Mutating a minibinder against a Bacillota acyl carrier protein

The site on this acyl carrier protein from Bacillota posed a mixed chemical problem. Its helices and loops placed oily side chains next to serines and charged groups, so a binder had to cover nonpolar surface while accommodating polar neighbours that would otherwise interact with water. The starting point was a helical minibinder of 63 residues. All complexes described here were computer models, and the binding outcomes were predicted from them rather than measured.

Target sequence: MNQQIEQKVKKLLGEVLGIEDPLNEIRMDSDLIDDLAAESIDFIDIGFRLEKDFNLGKISMSDIFTPYLRDESSHDENKKLKNEKLEELKKYAHIKDDLLDEIERTKNSRALLKVKNLVYFVDWKLSNG

Starting binder sequence: RRRNWSYREYLRRLARLAEMIARRLNGDDVDDDDFEELADEFDPDDIRFAIEIGILLANAQRQ

Computed backbone of the complex, before any changes:
């Protein structure tokens, strides 16, 4: 059930980030960096715990959060995601329509850093893995 | 994994490597000798993970 996965992911994030009441303090729309203050060490800890707690096998953080590409070819001079890169996002099965719609409206791929994208990835990986 | 490191110390060292990678990707100066010395402490799977995190951080900083 997506609700069970959501709760487990929020509890995992609470343990990593030191959040005492994660089910109430973490929102699906929370940004891991801007809202939850995740740092490099936290992303590594999250990755290892996801593999262990959900028995996912080796996961790629690039599969979860890519196409966060650093190169300038992904974005135009106004820092807006190019349309061809938006089409490439549709190839990722875990990136659900609500995220794609938001990215398309804003031309901002930052939505991939939301907690819900992590939940979608875990749900997808457990269903297809 | 490195002998004698606690889990937290292992995370700190791997995070430092990922941060150096992110700085390089953003065009900052990173001492090649410091990078290689730290990277030599890790096996290939850990280095791959640090690279993925470094790319993620660099991309988030450019948004």
């Amino acid at each position: 059930m997506n609700q069970q996965i959501e709760q487990k992911v929020k509890k995992l994030l609470g343990e990593v980030l030191g959040i005492e009441d994660p089910l109430n303090e973490i929102r699906m729309d929370s940004d891991l960096i801007d809202d939850l203050a995740a740092e490099s060490i936290d992303f590594i800890d999250i990755g290892f715990r996801l593999e262990k707690d959900f028995n996912l096998g080796k996961i790629s953080m690039s599969d979860i959060f890519t196409p966060y590409l650093r190169d300038e070819s992904s974005h135009d001079e106004n820092k807006k995601l190019k349309n061809e890169k938006l089409e490439e996002l549709k190839k990722y099965a875990h990136i659900k329509d609500d995220l794609l719609d938001e990215i398309e409206r804003t031309k901002n791929s930052r939505a991939l850093l939301k907690v819900k994208n992590l939940v979608y990835f875990v749900d997808w990986k457990l269903s297809n893995g | 994994r490195r002998r004698n490191w606690s889990y937290r110390e292992y995370l700190r060292r791997l995070a430092r490597l990922a941060e150096m990678i992110a700085r390089r990707l953003n065009g900052d100066d990173v001492d090649d000798d410091d990078f290689e010395e730290l990277a030599d402490e890790f096996d290939p799977d850990d280095i791959r993970f640090a690279i993925e995190i470094g790319i993620l951080l660099a991309n988030a900083q450019r948004q």

Each variant was made from the current lead, initially the starting design, and compared with it. All mutations were in the binder.

1. R12L left the modelled interface essentially unchanged. The arginine, in binder helix 1, had only grazed target I41, whereas leucine rested against it. The added nonpolar contact brought no clear advantage, and the starting design remained the current lead.

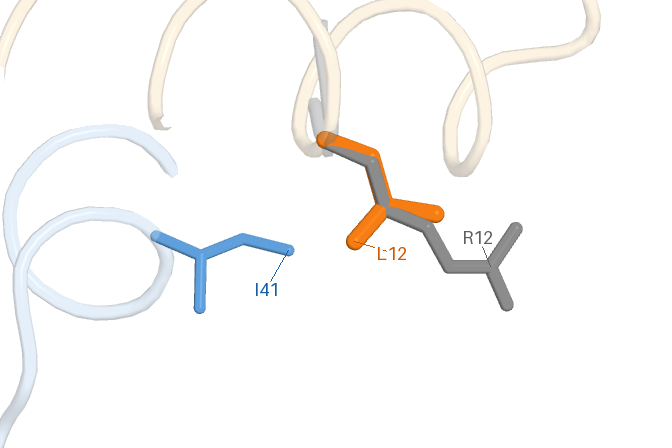
R12L beside target I41, with the old side chain in grey, the new one in orange and the target in blue. Throughout, dashed lines are the polar contacts of just the one model drawn; the text counts only contacts that most of the models share.

2. With R62Y, the modelled interface neither improved nor deteriorated. At the end of binder helix 3, arginine had formed a salt bridge with target E72 while lying against the like-charged target R70. Tyrosine made no lasting contact, so an attraction and a repulsion may have been removed together. The mutation was not kept.

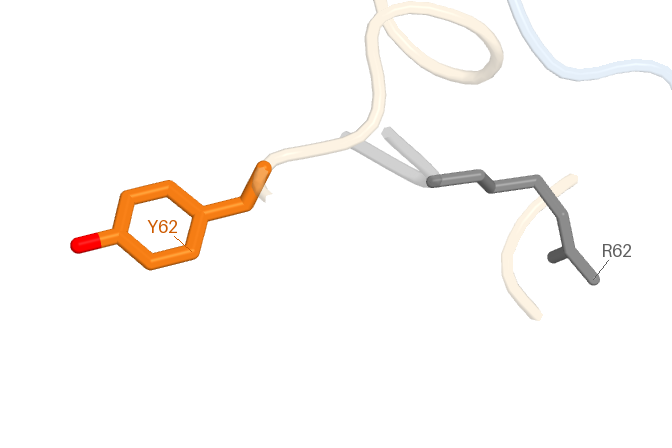
R62Y, with the old binder superimposed on the new pose and no target residue near enough to be drawn.

3. L56Y made the modelled interface deteriorate. Leucine in helix 3 had nestled against target F43 and F65, but tyrosine met target L69 and R70 instead. Binder A15 and E19 also lost touch with target S40. The larger, hydroxyl-bearing ring probably could not fit where leucine had, and new contacts elsewhere did not compensate.

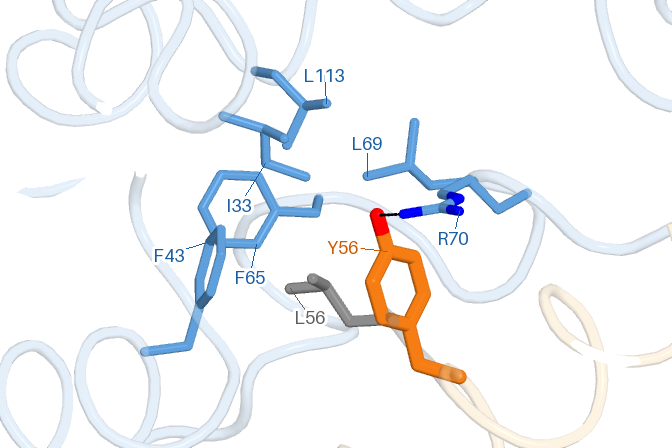
L56Y among target I33, F43, F65, L69, R70 and L113.

4. The double mutation R8Q/E52Y caused the modelled interface to deteriorate. In helix 1, glutamine gave up the arginine's salt bridge to target D45. In helix 3, glutamate had hydrogen-bonded to target S60 and the backbone of M61, whereas tyrosine merely lay against target S62. A carboxylate can accept several hydrogen bonds at once, which plausibly suited this spot, but either mutation could have been responsible.

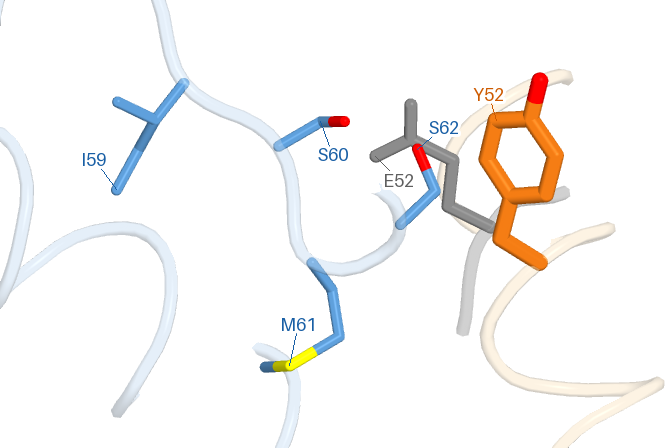
E52Y beside target I59, S60, M61 and S62.

5. After A15L, the modelled interface deteriorated. Alanine in helix 1 had sat against target S40 and I41, and leucine additionally reached target I44. However, binder E19 lost its hydrogen bond to target S40, and binder F49 parted from target I44. The extra bulk seemed to gain its contact at the expense of existing ones.

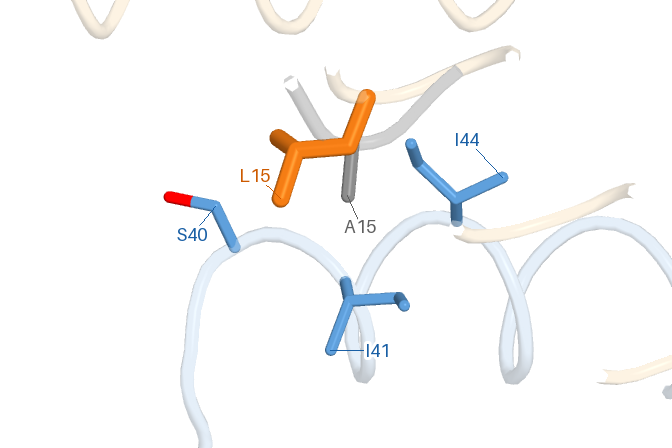
A15L facing target S40, I41 and I44.

6. R48I/N59V made no appreciable difference to the modelled interface. Both positions lay in helix 3. Binder R48 had only brushed target K58 and I59, and isoleucine found no regular partner. Valine at 59 stayed against target L69 and R70 without the asparagine's hydrogen bond to the R70 backbone, suggesting that this bond was dispensable. Neither mutation was carried forward.

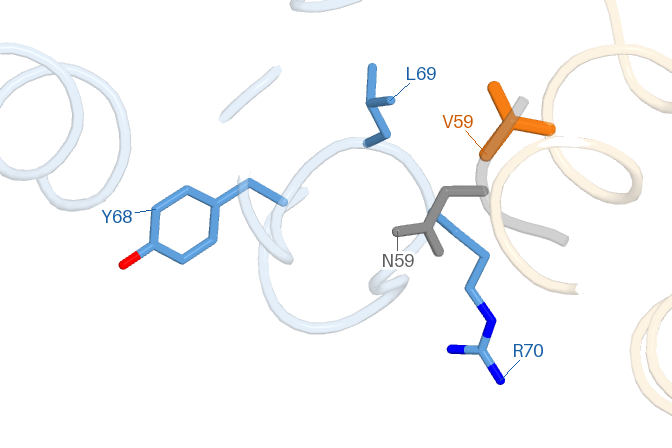
N59V next to target Y68, L69 and R70.

7. L14I led to a sharp deterioration of the modelled interface. Both isomers touched target I44 and F48 from helix 1, so the local contacts did not explain the result. Farther away, binder N59 lost its contact with target L69 and its bond to the R70 backbone. Isoleucine branches closer to the backbone and favours helices less than leucine, which may have altered how the binder sat.

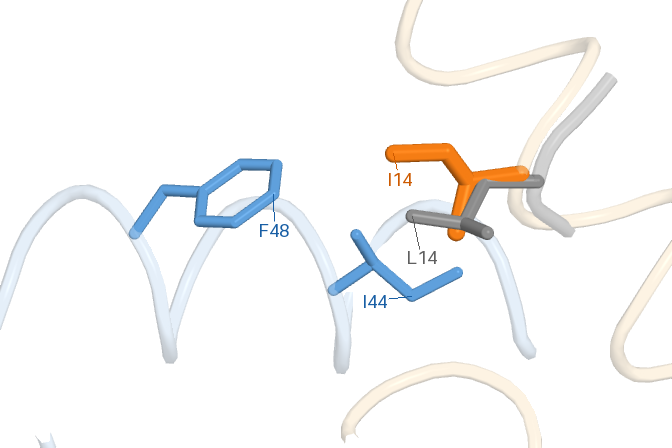
L14I against target I44 and F48.

8. When Y10L/E19Y was introduced, the modelled interface deteriorated. In helix 1, Y10 had leaned on target F48 and E19 had hydrogen-bonded to target S40, but neither replacement held a steady contact. Binder L56 also came away from target F65. Losing both a ring contact and a polar anchor was a plausible cause, though their effects were not separated.

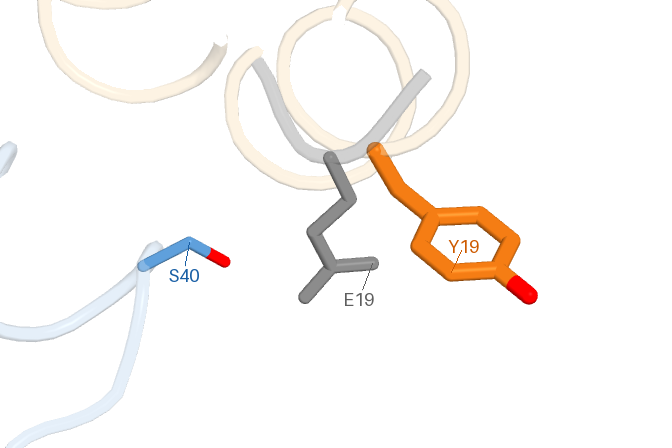
E19Y near target S40.

9. With I55E/N59W, the modelled interface improved. Isoleucine in helix 3 had lacked a steady partner, whereas glutamate formed a salt bridge with target R70. Tryptophan, one turn along, exchanged the asparagine's bond to the target R70 backbone for one to the L69 backbone, and lay against target L69 and R110. Charge pairing and the broad indole ring could each have helped. This variant became the current lead.

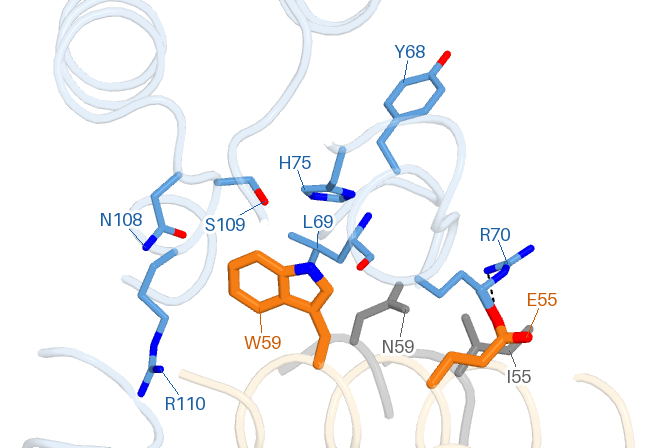
I55E/N59W with surrounding target residues, including Y68, L69, R70, H75 and R110.

10. A15R made the modelled interface deteriorate severely. Arginine touched the same target residues as alanine, S40 and I41, and gained no salt bridge, while binder Y7 lost its close packing with target D45. Together with A15L, this suggested that helix 1 approached the target too closely here to accommodate a large side chain, whether oily or charged.

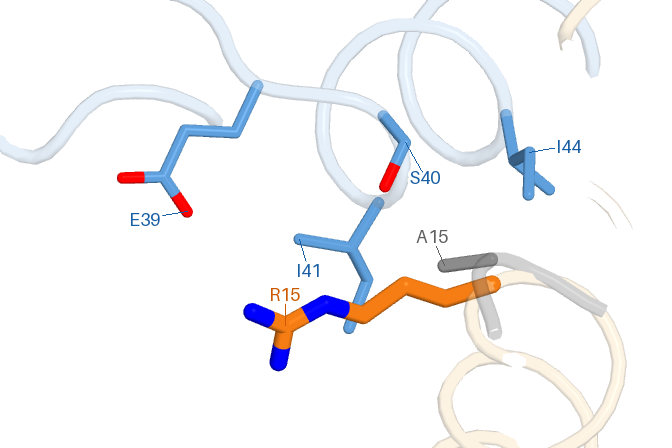
A15R beside target E39, S40, I41 and I44.

11. In the L14A/F49D variant, the modelled interface deteriorated. Alanine at 14 still touched target I44 but no longer reached F48. In helix 3, phenylalanine had covered target I44, F48 and M61, and aspartate traded all of this for a salt bridge with target K58. Both mutations withdrew cover from the same hydrophobic patch, and the new ion pair apparently could not make up for it.

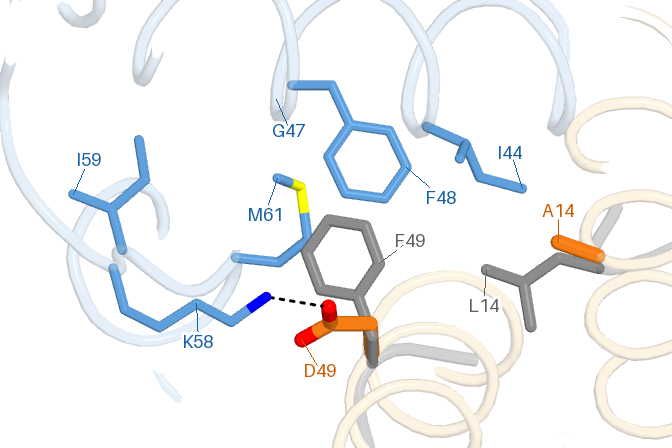
L14A/F49D with target I44, G47, F48, K58, I59 and M61.

12. L11Y/D45S brought a large deterioration in the modelled interface. Tyrosine in helix 1 kept the leucine's target neighbours, I41, I44, D45 and F48, but may have crowded this enclosed position. In helix 3, replacing the binder's own D45 with serine removed a salt bridge to target K58. Poor fit, lost charge pairing or both could have accounted for the result.

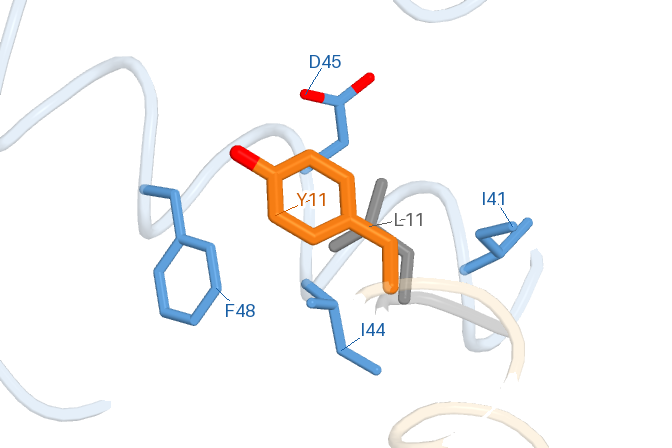
L11Y among target I41, I44, D45 and F48.

13. With L14Y/E55M, the modelled interface deteriorated greatly. Tyrosine at 14 still contacted target I44 and F48, but binder F49 lost both, as though displaced by the new ring. Methionine at 55 remained alongside target R70 but, being neutral, could not preserve the salt bridge. The cost of each mutation alone was unresolved.

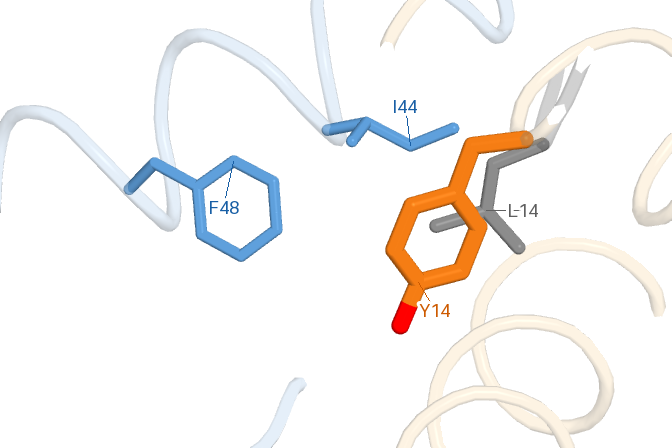
L14Y next to target I44 and F48.

14. Y10L/F49M left the modelled interface about level with that of the current lead. Leucine at 10 maintained contact with target F48 this time. Methionine at 49 lay against target I44, G47 and F48, where phenylalanine had met I44, F48 and M61. Neither binder position appeared to need an aromatic ring, but the pair was not adopted.

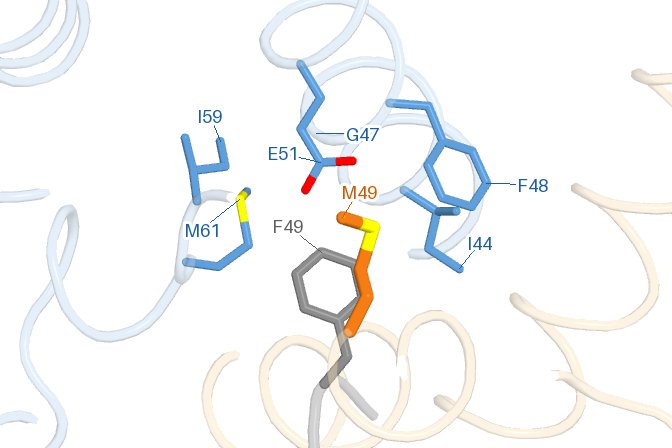
F49M with target I44, G47, F48, E51, I59 and M61.

15. The single mutation L57F improved the modelled interface. Leucine in helix 3 had touched target S40 and F43, and phenylalanine retained both while extending to target I33 and E39. The larger ring probably filled spare room beside the aromatic F43, enough to outweigh the loss of the hydrogen bond between binder E19 and target S40. L57F joined I55E/N59W in the current lead.

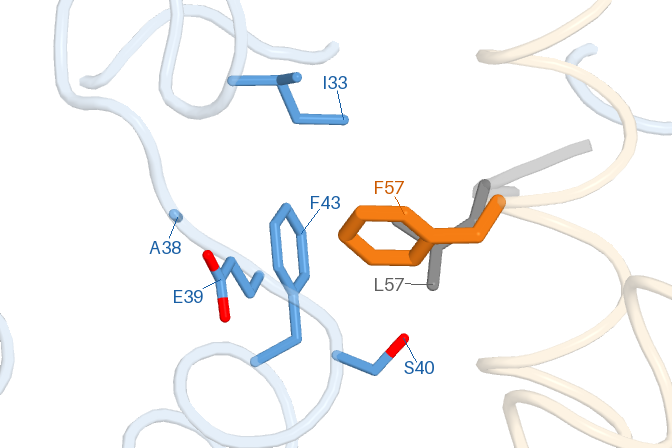
L57F among target I33, A38, E39, S40 and F43.

16. After F49R/Q61R, the modelled interface improved. Arginine at 49 gave up target I44 but kept contact with F48 and M61, adding a salt bridge to target E51 and a hydrogen bond to the target I59 backbone. Its aliphatic stem seemed to cover the hydrophobic patch while its charged tip reached the polar rim. Binder E19 also regained its bond to target S40, although binder W59 lost its bond to the target L69 backbone. Position 61, late in helix 3, made no steady contact before or after, so F49R was the likelier contributor, though it was not tested alone. Both mutations entered the current lead.

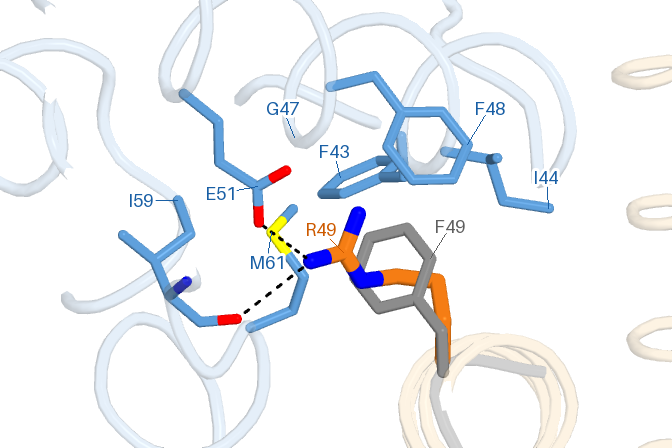
F49R with target F43, I44, G47, F48, E51, I59 and M61.

17. A18S/I53P caused the modelled interface to deteriorate steeply. Position 18 in helix 1 only skimmed the target as either residue. Isoleucine at 53 had fitted among target S40, F43, I44 and M61, and proline lost F43. The hydrogen bonds from binder E19 to target S40 and from binder R49 to the target I59 backbone also disappeared. Proline lacks the amide hydrogen that a helix uses and may have distorted helix 3, although a cost from the serine could not be excluded.

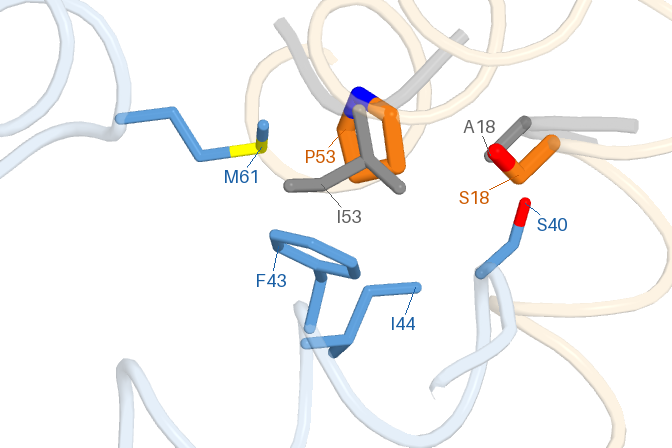
A18S/I53P facing target S40, F43, I44 and M61.

18. With Y10F, the modelled interface held steady. Phenylalanine rested on target F48 as tyrosine had, implying that the hydroxyl contributed little. Binder R49 picked up contacts with target I44 and G47 without evident benefit, and the current lead retained tyrosine.

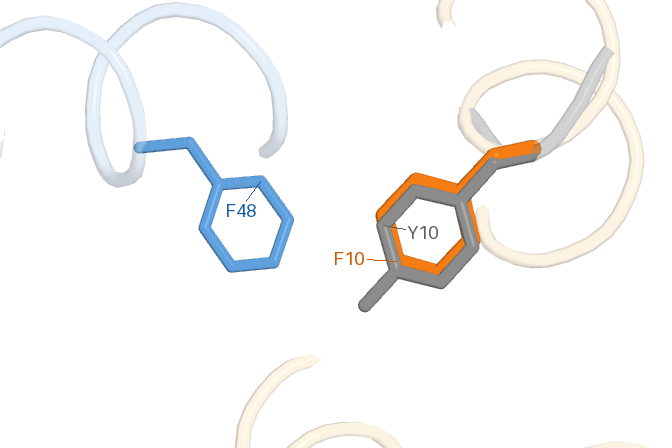
Y10F beside target F48.

19. L14Y/R49N made the modelled interface deteriorate. Tyrosine at 14 again touched target I44 and F48. The shorter, neutral asparagine at 49 hydrogen-bonded to the target M61 backbone but surrendered the arginine's packing against target F48 and M61, its salt bridge with E51 and its bond to I59. Binder E52 also rearranged its contacts around target S60 to S62. The losses at 49 and the bulk at 14 were both plausible causes.

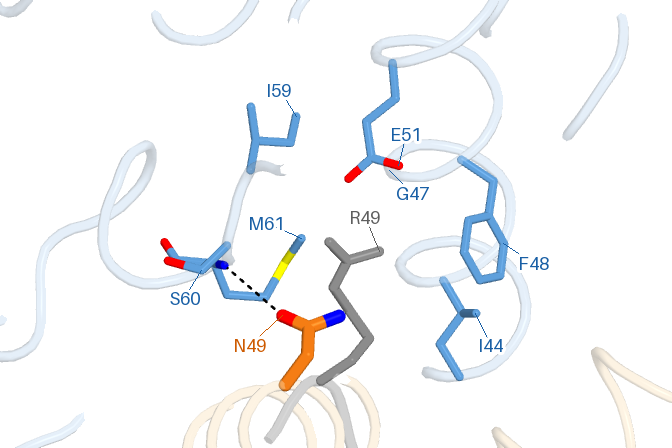
R49N with nearby target residues, including F48, E51, I59, S60 and M61.

The best design overall was variant 16, which carried F49R/I55E/L57F/N59W/Q61R, all in helix 3. Its modelled interface was greatly improved over the starting design's and was predicted with confidence.

Final binder sequence: RRRNWSYREYLRRLARLAEMIARRLNGDDVDDDDFEELADEFDPDDIRRAIEIGELFAWARRQ

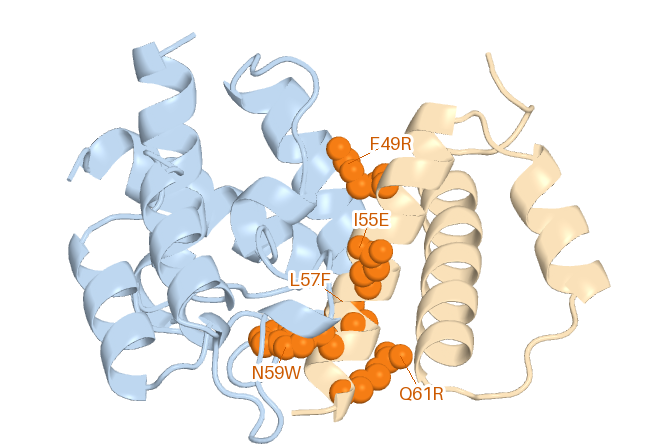
The whole final complex, with the target in pale blue, the binder in pale orange and side chains that differ from the start as orange spheres.

The predictions favoured a closely fitted hydrophobic centre. Binder L11 and L14 together covered target I41, I44 and F48, while binder I53, L56 and F57 gathered around target F43. Leucine was the preferred residue among those tried at 14 and 56, and alanine at 15, whereas 57 benefited from an aromatic ring. Position 10 was more permissive, with tyrosine, phenylalanine or leucine able to meet target F48.

Around that centre, the favoured designs matched the target's polar groups. Binder E19 and E52 hydrogen-bonded to target S40 and S60 respectively, binder D45 paired with target K58, and binder R49 combined nonpolar contact with a salt bridge to target E51. Binder W59 spread over target L69 and R110. It arrived with E55, whose salt bridge to target R70 was not among the final contacts. Support for these rim positions came from paired mutations and was therefore less direct.

The models argued against large side chains at binder position 15, isoleucine at 14 and tyrosine at 56. With less certainty about the individual cause, they also disfavoured tyrosine at 11 or 14, alanine at 14, short polar residues at 49, proline at 53 and removal of the acidic anchors. Overall, the predictions favoured preserving the snug face of helix 1 and extending helix 3 toward neighbouring nonpolar surface and opposite charges.